Designing a nanobody against a bacterial DUF503 domain-containing protein

A tryptophan sits on a helix of the target, a bacterial DUF503 domain-containing protein, at a site where charged helical residues lie beside a stretch of strand. What does such a surface ask of a nanobody? Every structure and outcome here is computed rather than measured, with effects judged by comparing predicted interfaces.

Target sequence: MTTHRPPQLHVAVVRVELHIPHSRSLKEKRAALKPVVEGLRHRFALSVAEAGYQDTWQRALIGVAVVSGSHGHAAEIVDTVERWIWSRPDVEVSAFACQWSEWEPEE

Starting nanobody: QWQLVESGGGLVQAGGSLRLSCTASGFTVRDQRMGWYRQTAGNEREWVAFISYGDGTYYADSVKGRFTISRDNAKNTVYLQMNSLKPEDTAVYYCATGNGGYYRDERSYTYWGQGTPVTVSS

Co-folded model of the target and the binder:
């Protein structure tokens, strides 16, 4: 009798560092960053957190989580997110990193 | 630790072809974006090609249509197929990966191979 392997979850956690070159206050930073964070949440329906540099006028750290039933599908989403962020006005991507996990139910 | 090792370079006549290989250890090429660069003596490294997380491919204008980047996840290897080679393609070729911003900026890459020399004779 063949044991059926349960489906795996594929998770990508994306770390994005942004530079906001024309920001001269936390208020200006928030205005530049808001379309990016809201776009990731609404356009791509992804989990998004502003995770660092909250007190810095010209830097932001954004975390993004992607889950899918396949690595390839998650990777396509990560690519699309990366290209979309590159095209955003008022921010520059200074770092983009992705870590991958596969979830198995016995942990 | 993460390492990259290039191979497949050599001497070839103009119009010929070579396939360069970049084998990774310490990480899975499936999970990374990867680039190829080249450098001639006394010059800065020049971006050649890039493969994204989802296998999107990008090329410098000087090599577009002649070079193809690809990867083989089973061999943990990235390739650069170089066709219709010209003498100006003579350089040391490096593969690289990293967590920087823009893929054409060499400062985006923190891990580099040792390089494989390619000479294209006229």
């Amino acid at each position: 009798m063949t044991t059926h392997r349960p489906p795996q979850l594929h998770v990508a956690v994306v770390r994005v560092e942004l530079h906001i070159p024309h920001s001269r206050s936390l208020k200006e930073k928030r205005a530049a960053l808001k379309p990016v964070v809201e776009g990731l949440r609404h356009r791509f329906a992804l989990s998004v957190a502003e995770a660092g540099y909250q007190d810095t006028w010209q830097r932001a750290l954004i975390g993004v989580a992607v889950v899918s039933g396949s690595h390839g599908h998650a990777a396509e989403i990560v690519d699309t997110v990366e290209r979309w962020i590159w095209s955003r006005p008022d921010v520059e991507v200074s770092a983009f990193a992705c870590q991958w996990s596969e979830w198995e139910p016995e942990e | 630790q993460w390492q990259l090792v290039e191979s497949g370079g050599g001497l070839v006549q103009a119009g010929g072809s070579l396939r360069l290989s970049c084998t990774a250890s310490g990480f899975t090429v499936r999970d990374q974006r990867m680039g190829w660069y080249r450098q001639t003596a006394g010059n800065e490294r020049e971006w050649v090609a890039f493969i994204s997380y989802g296998d999107g491919t990008y090329y410098a204008d000087s090599v577009k249509g002649r070079f193809t980047i690809s990867r083989d996840n089973a061999k943990n290897t990235v390739y650069l197929q170089m066709n219709s080679l010209k003498p100006e393609d003579t350089a040391v070729y490096y593969c690289a990966t990293g967590n920087g911003g823009y893929y054409r900026d060499e400062r985006s890459y923190t891990y580099w191979g040792q390089g494989t020399p390619v000479t294209v004779s006229s």

Numbering is sequential along each chain, not by an antibody scheme. All mutations are in the binder, and each trial starts from the best design so far, the parent sequence.

1. What does R30S do in CDR1? It is predicted to impair binding severely. The binder's Arg30 hydrogen-bonds to and rests against target His71, and forms a salt bridge with target Glu102. Serine lacks both the reach and the charge, which may be why no reliable complex emerges.

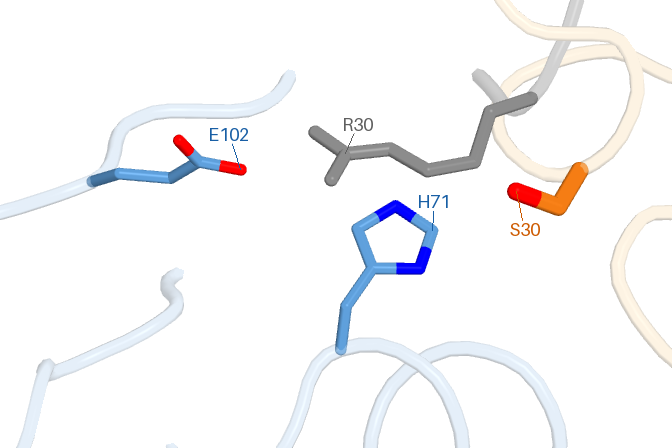
R30S is shown with the old side chain gray, the new one orange, and target His71 and Glu102 blue. In every panel, a dashed line is a polar contact in that particular model; the discussion ignores those that don't recur across predictions.

2. How do G54N, Y58L, G100R and G101T fare together? The variant is predicted to bind far worse. The three glycines make backbone hydrogen bonds to target Asp79, Phe96 and Ser94, respectively, while binder Tyr58 grazes target Arg83. New side chains may crowd these close approaches, but the pose is uncertain and no mutation can be singled out.

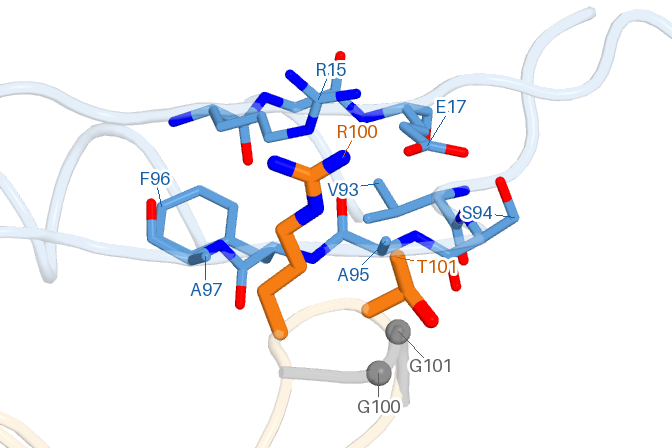
G100R and G101T are overlaid on the parent pose near target Val93 to Ala97.

3. What about S52R with G101N? The modelled interaction gets much weaker, with no clear docking position. In the parent sequence, Ser52 hydrogen-bonds to target Asp79, and Gly101 pairs with the backbone of target Ser94. Arginine might seem suited to an aspartate, but either larger residue could lack room.

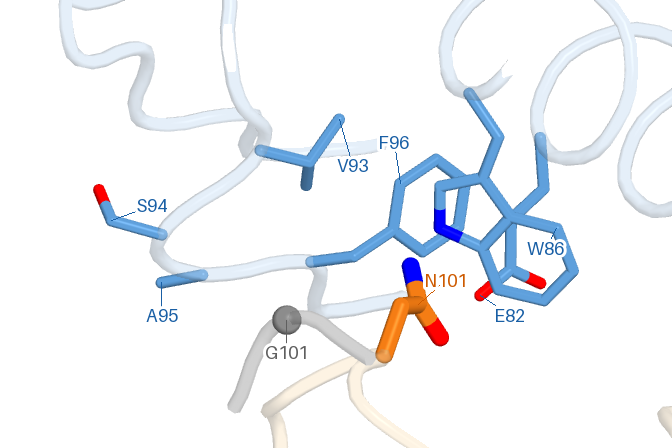
G101N is overlaid on the parent pose near target Trp86 and Ser94.

4. Where does D31V lead? It is expected to reduce affinity sharply. Binder Asp31 hydrogen-bonds to target His71 and lies against target Trp100, with a backbone hydrogen bond there too. Valine's branched, nonpolar side chain cannot hydrogen-bond, a plausible reason the variant finds no dependable pose.

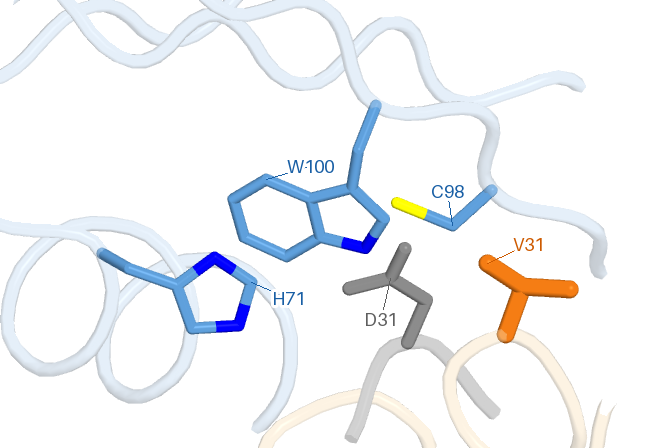
D31V appears with target His71, Cys98 and Trp100.

5. What follows from R33Y? The design is predicted to bind much worse and cannot be placed reliably. Binder Arg33 forms a salt bridge with target Glu82 and hydrogen-bonds to the backbone of target Phe96. Tyrosine can donate a hydrogen bond, but it lacks the positive charge that probably matters here.

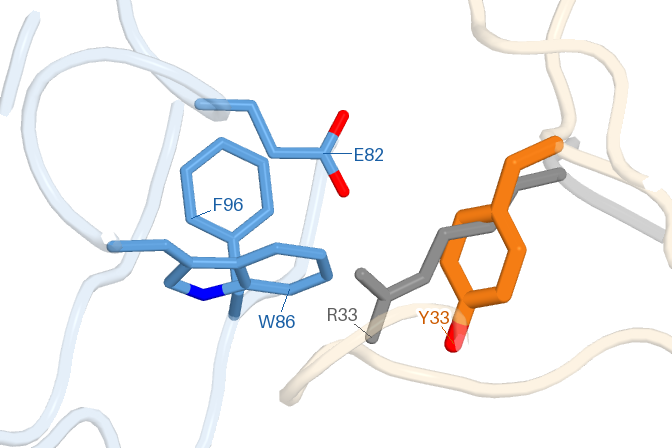
R33Y appears with target Glu82, Trp86 and Phe96.

6. What if CDR2 takes S52G and G56Y? The pair is predicted to improve binding, and both are carried forward. Position 52 gives up its hydrogen bond to target Asp79. Binder Tyr56, however, makes a backbone hydrogen bond to that aspartate, which Gly56 only brushes, and lies against it and target Arg83. Binder Phe50 and Tyr58 now meet target Trp86, and binder Tyr53 reaches target Ala75. Broader contact with the helix probably outweighs the lost bond.

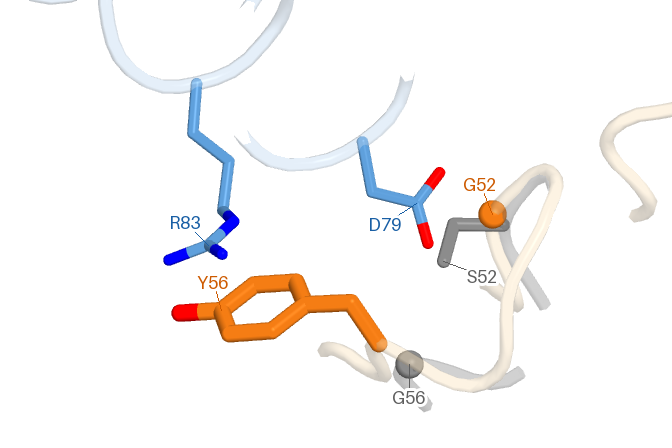
S52G and G56Y are shown beside target Asp79 and Arg83.

7. How does the new parent sequence respond to G52V? The modelled interaction gets far weaker, leaving no convincing pose. Binder Gly52 hardly touches target Asp79, so its value may lie in taking up little space, which a branched valine cannot match.

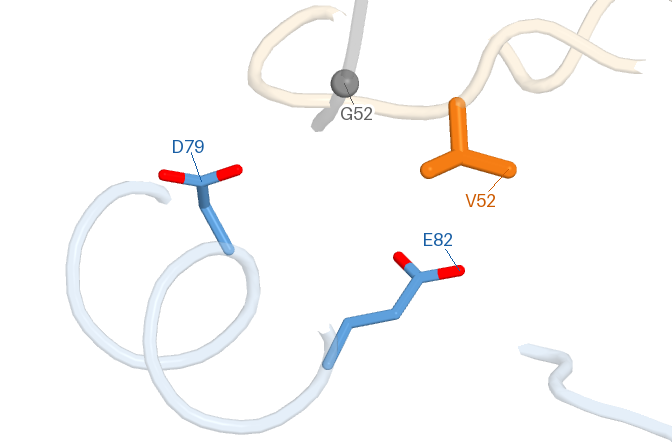
G52V is shown beside target Asp79 and Glu82.

8. What does R33K do? Predicted binding is essentially unchanged, and the parent sequence keeps arginine. Lysine retains the salt bridge to target Glu82 and the hydrogen bond to the backbone of target Phe96. It loses arginine's packing against both, and binder Asp31 loses its backbone hydrogen bond to target Trp100. Charge seems to count for more than exact shape.

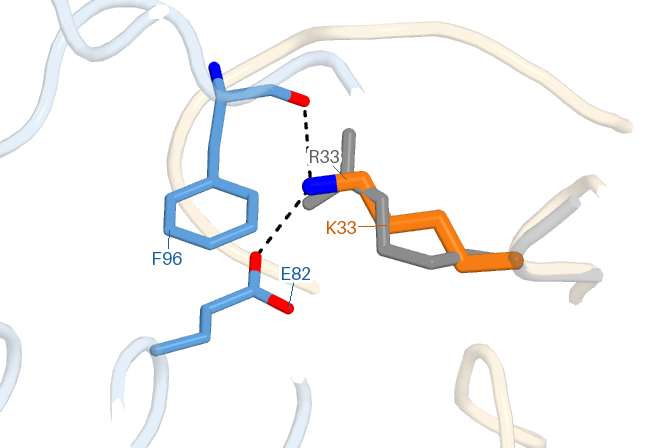
R33K is drawn with target Glu82 and Phe96.

9. What comes of Y56G, N99Q, G100S and Y102D? They are expected to reduce affinity greatly. In the parent sequence, Tyr56 covers target Asp79 and Arg83, and binder Tyr102 meets target Trp86. Binder Asn99 pairs with the backbone of target Phe96, while binder Gly100 skims the same strand. Losing two rings may be costly, but no trustworthy pose confirms this.

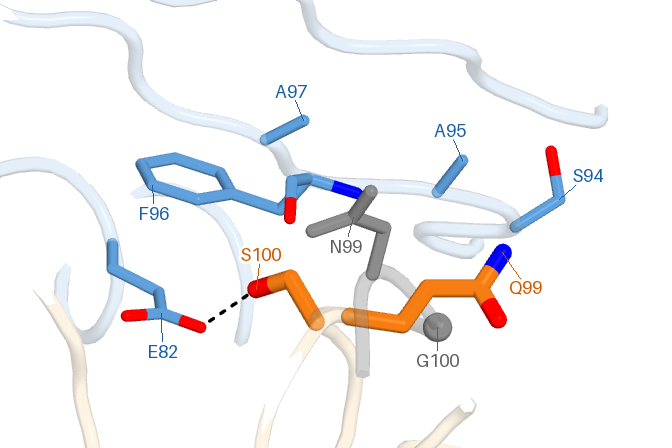
N99Q and G100S are drawn with target Glu82 and Ser94 to Ala97.

10. And Y58E? It is predicted to improve binding and joins the parent sequence. Binder Tyr58 lies against target Arg83 and Trp86, whereas glutamate makes no lasting contact. Binder Gly101 gains a backbone pairing with target Ser94, but binder Asp31 and Arg33 each lose a hydrogen bond, and binder Phe50 leaves target Trp86. These contacts do not readily explain the gain.

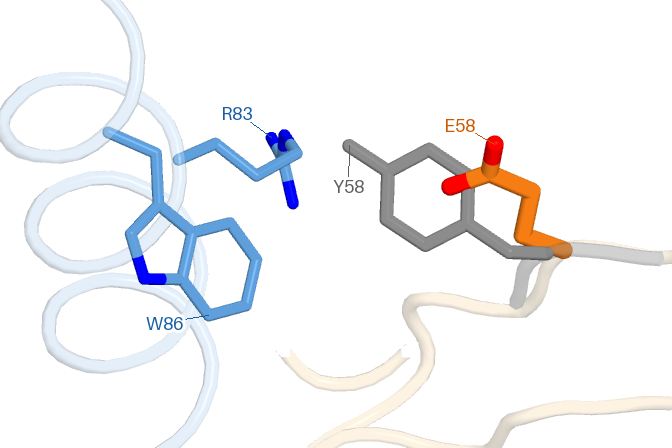
Y58E appears beside target Arg83 and Trp86.

11. What happens with R33I? It is predicted to impair binding heavily, and the pose becomes uncertain. Isoleucine cannot replace arginine's salt bridge to target Glu82. Together with the tyrosine and lysine trials, this suggests a need for positive charge.

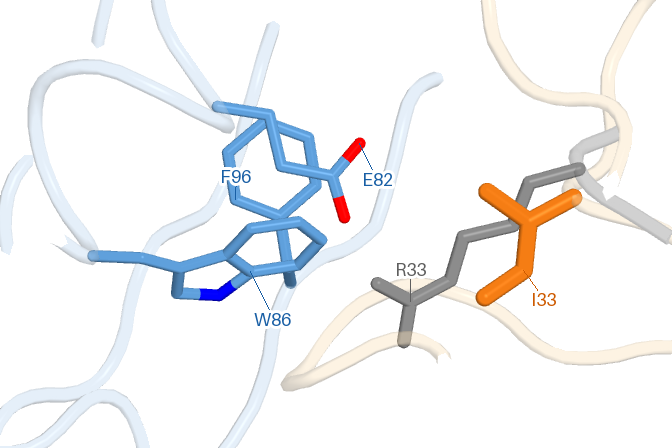
R33I is overlaid on the parent pose near target Glu82, Trp86 and Phe96.

12. How do R30S, Q32E, Y56S and Y103P combine? The variant is predicted to bind far worse, with no settled placement. Binder Gln32 has no stable contact to lose, but the tyrosines meet target Asp79, Arg83 and Trp86, and the arginine engages target His71 and Glu102. R30S is damaging alone in trial 1, so the others' share is unknown.

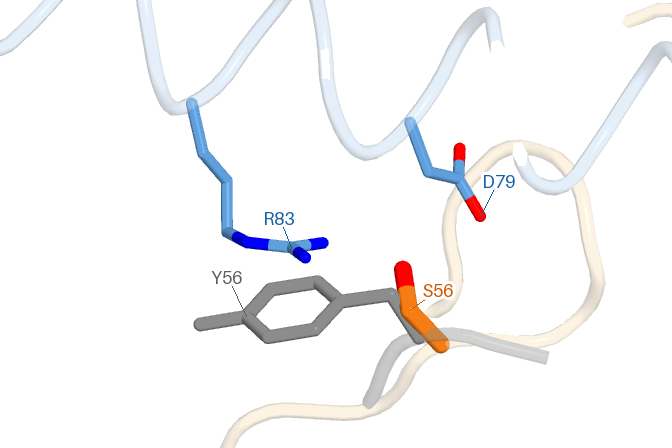
Y56S is overlaid on the parent pose near target Asp79 and Arg83.

13. What of T28P, R33K, D55N and R107S? The set is expected to enhance affinity, and all four are kept. Where binder Asp55 only grazes target Asp79, Asn55 makes backbone hydrogen bonds to target Glu76 and Asp79, and also packs against and hydrogen-bonds to that glutamate. Binder Lys33 keeps the salt bridge and regains the bond to target Phe96, while positions 28 and 107 make no steady contact. Binder Tyr56 and Gly101 gain contacts with target Trp86, though binder Arg30 loses its hydrogen bond and binder Gly100 and Gly101 their strand pairing. Removing a negative charge near two acidic residues plausibly helps, but D55N is not tested alone.

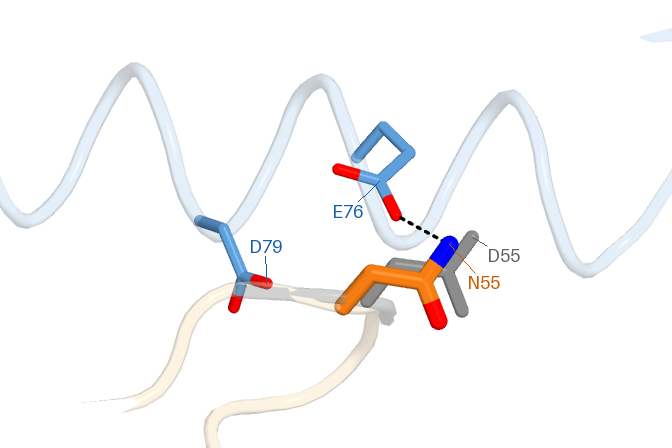
D55N is shown with target Glu76 and Asp79.

14. What do R30Y, K33W, G52H and G100K produce? The modelled interaction gets much weaker, and no credible complex forms. The salt bridges to target Glu102 and Glu82 lose their basic partners, and bulky residues replace glycines lying close to target Asp79 and Phe96. Lost charge, crowding or both could be responsible.

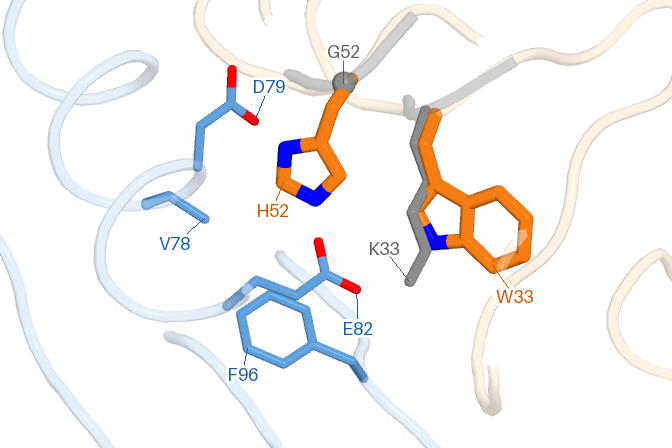
K33W and G52H are overlaid on the parent pose near target Val78, Asp79, Glu82 and Phe96.

15. How about Y56G, G101E, Y102E and Y103H? They are predicted to impair binding severely, leaving the pose unresolved. All four parent residues contact target Trp86, the tyrosines by packing and the glycine through a backbone hydrogen bond. The replacements probably offer its broad ring too little nonpolar surface.

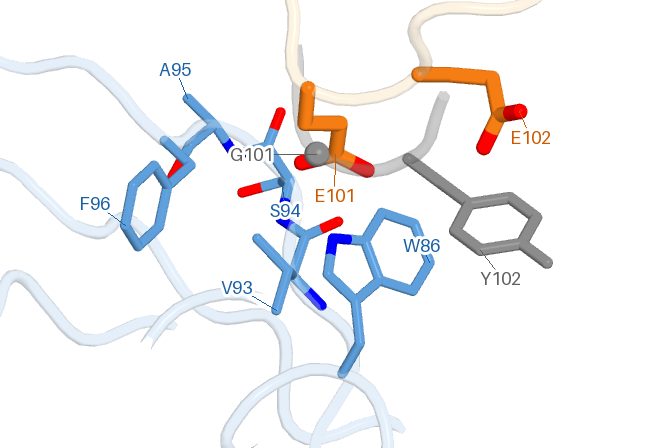
G101E and Y102E are drawn with target Trp86 and Val93 to Phe96.

16. What results from N99L with Y103R? The variant is predicted to bind worse and is not kept. Binder Leu99 still touches target Ala97 but loses asparagine's backbone pairing with target Phe96, and binder Arg103 abandons tyrosine's contact with target Trp86. Binder Lys33, Asn55 and Tyr56 also lose hydrogen bonds, and new packing against target Glu82 apparently does not compensate.

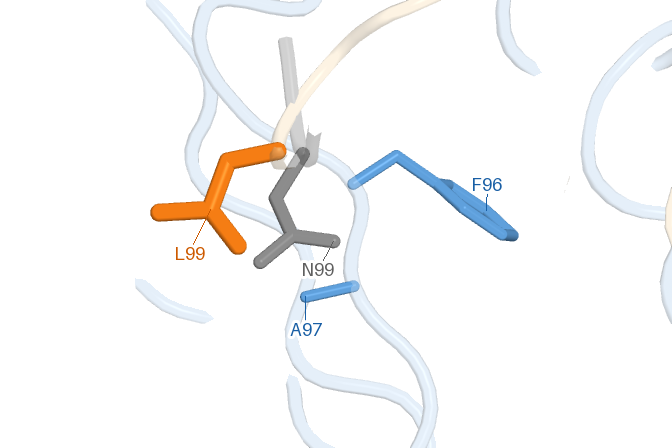
N99L is shown beside target Phe96 and Ala97.

The best design is that of trial 13, which is predicted to bind far better than the start. It carries T28P, R33K, S52G, D55N, G56Y, Y58E and R107S.

Final nanobody: QWQLVESGGGLVQAGGSLRLSCTASGFPVRDQKMGWYRQTAGNEREWVAFIGYGNYTEYADSVKGRFTISRDNAKNTVYLQMNSLKPEDTAVYYCATGNGGYYRDESSYTYWGQGTPVTVSS

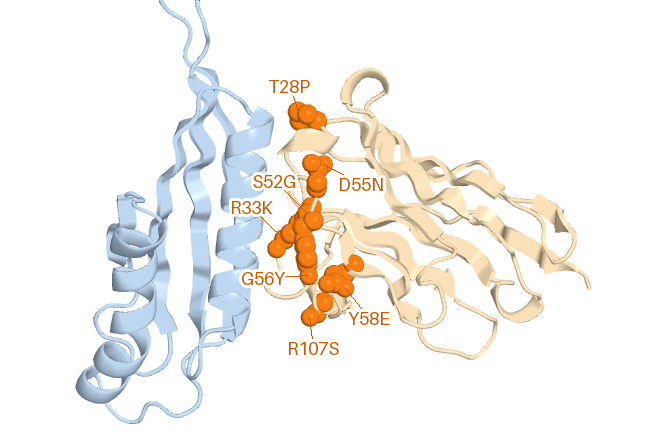
The whole final complex shows the target in pale blue and the binder in pale orange, with side chains that differ from the start as orange spheres.

So what does this target want? In CDR1, the predictions favor Arg30 facing target Glu102, Asp31 against target His71 and Trp100, and lysine or arginine at 33 for target Glu82. In CDR2, they favor a very small residue at 52, with neutral, polar Asn55 and aromatic Tyr56 along the target helix, although those gains come from grouped mutations. Binder Tyr53, never varied, packs against both helix and strand, and glutamate is preferred to tyrosine at 58 for unclear reasons.

In CDR3, the favored design pairs Asn99 with the target strand, keeps glycines at 100 and 101, and sets Tyr102 and Tyr103 against target Trp86, again on evidence from combined mutations. The predictions argue against removing the CDR1 charges, adding bulk at binder positions 52, 100 or 101, and stripping the aromatic rings from around the target's Trp86.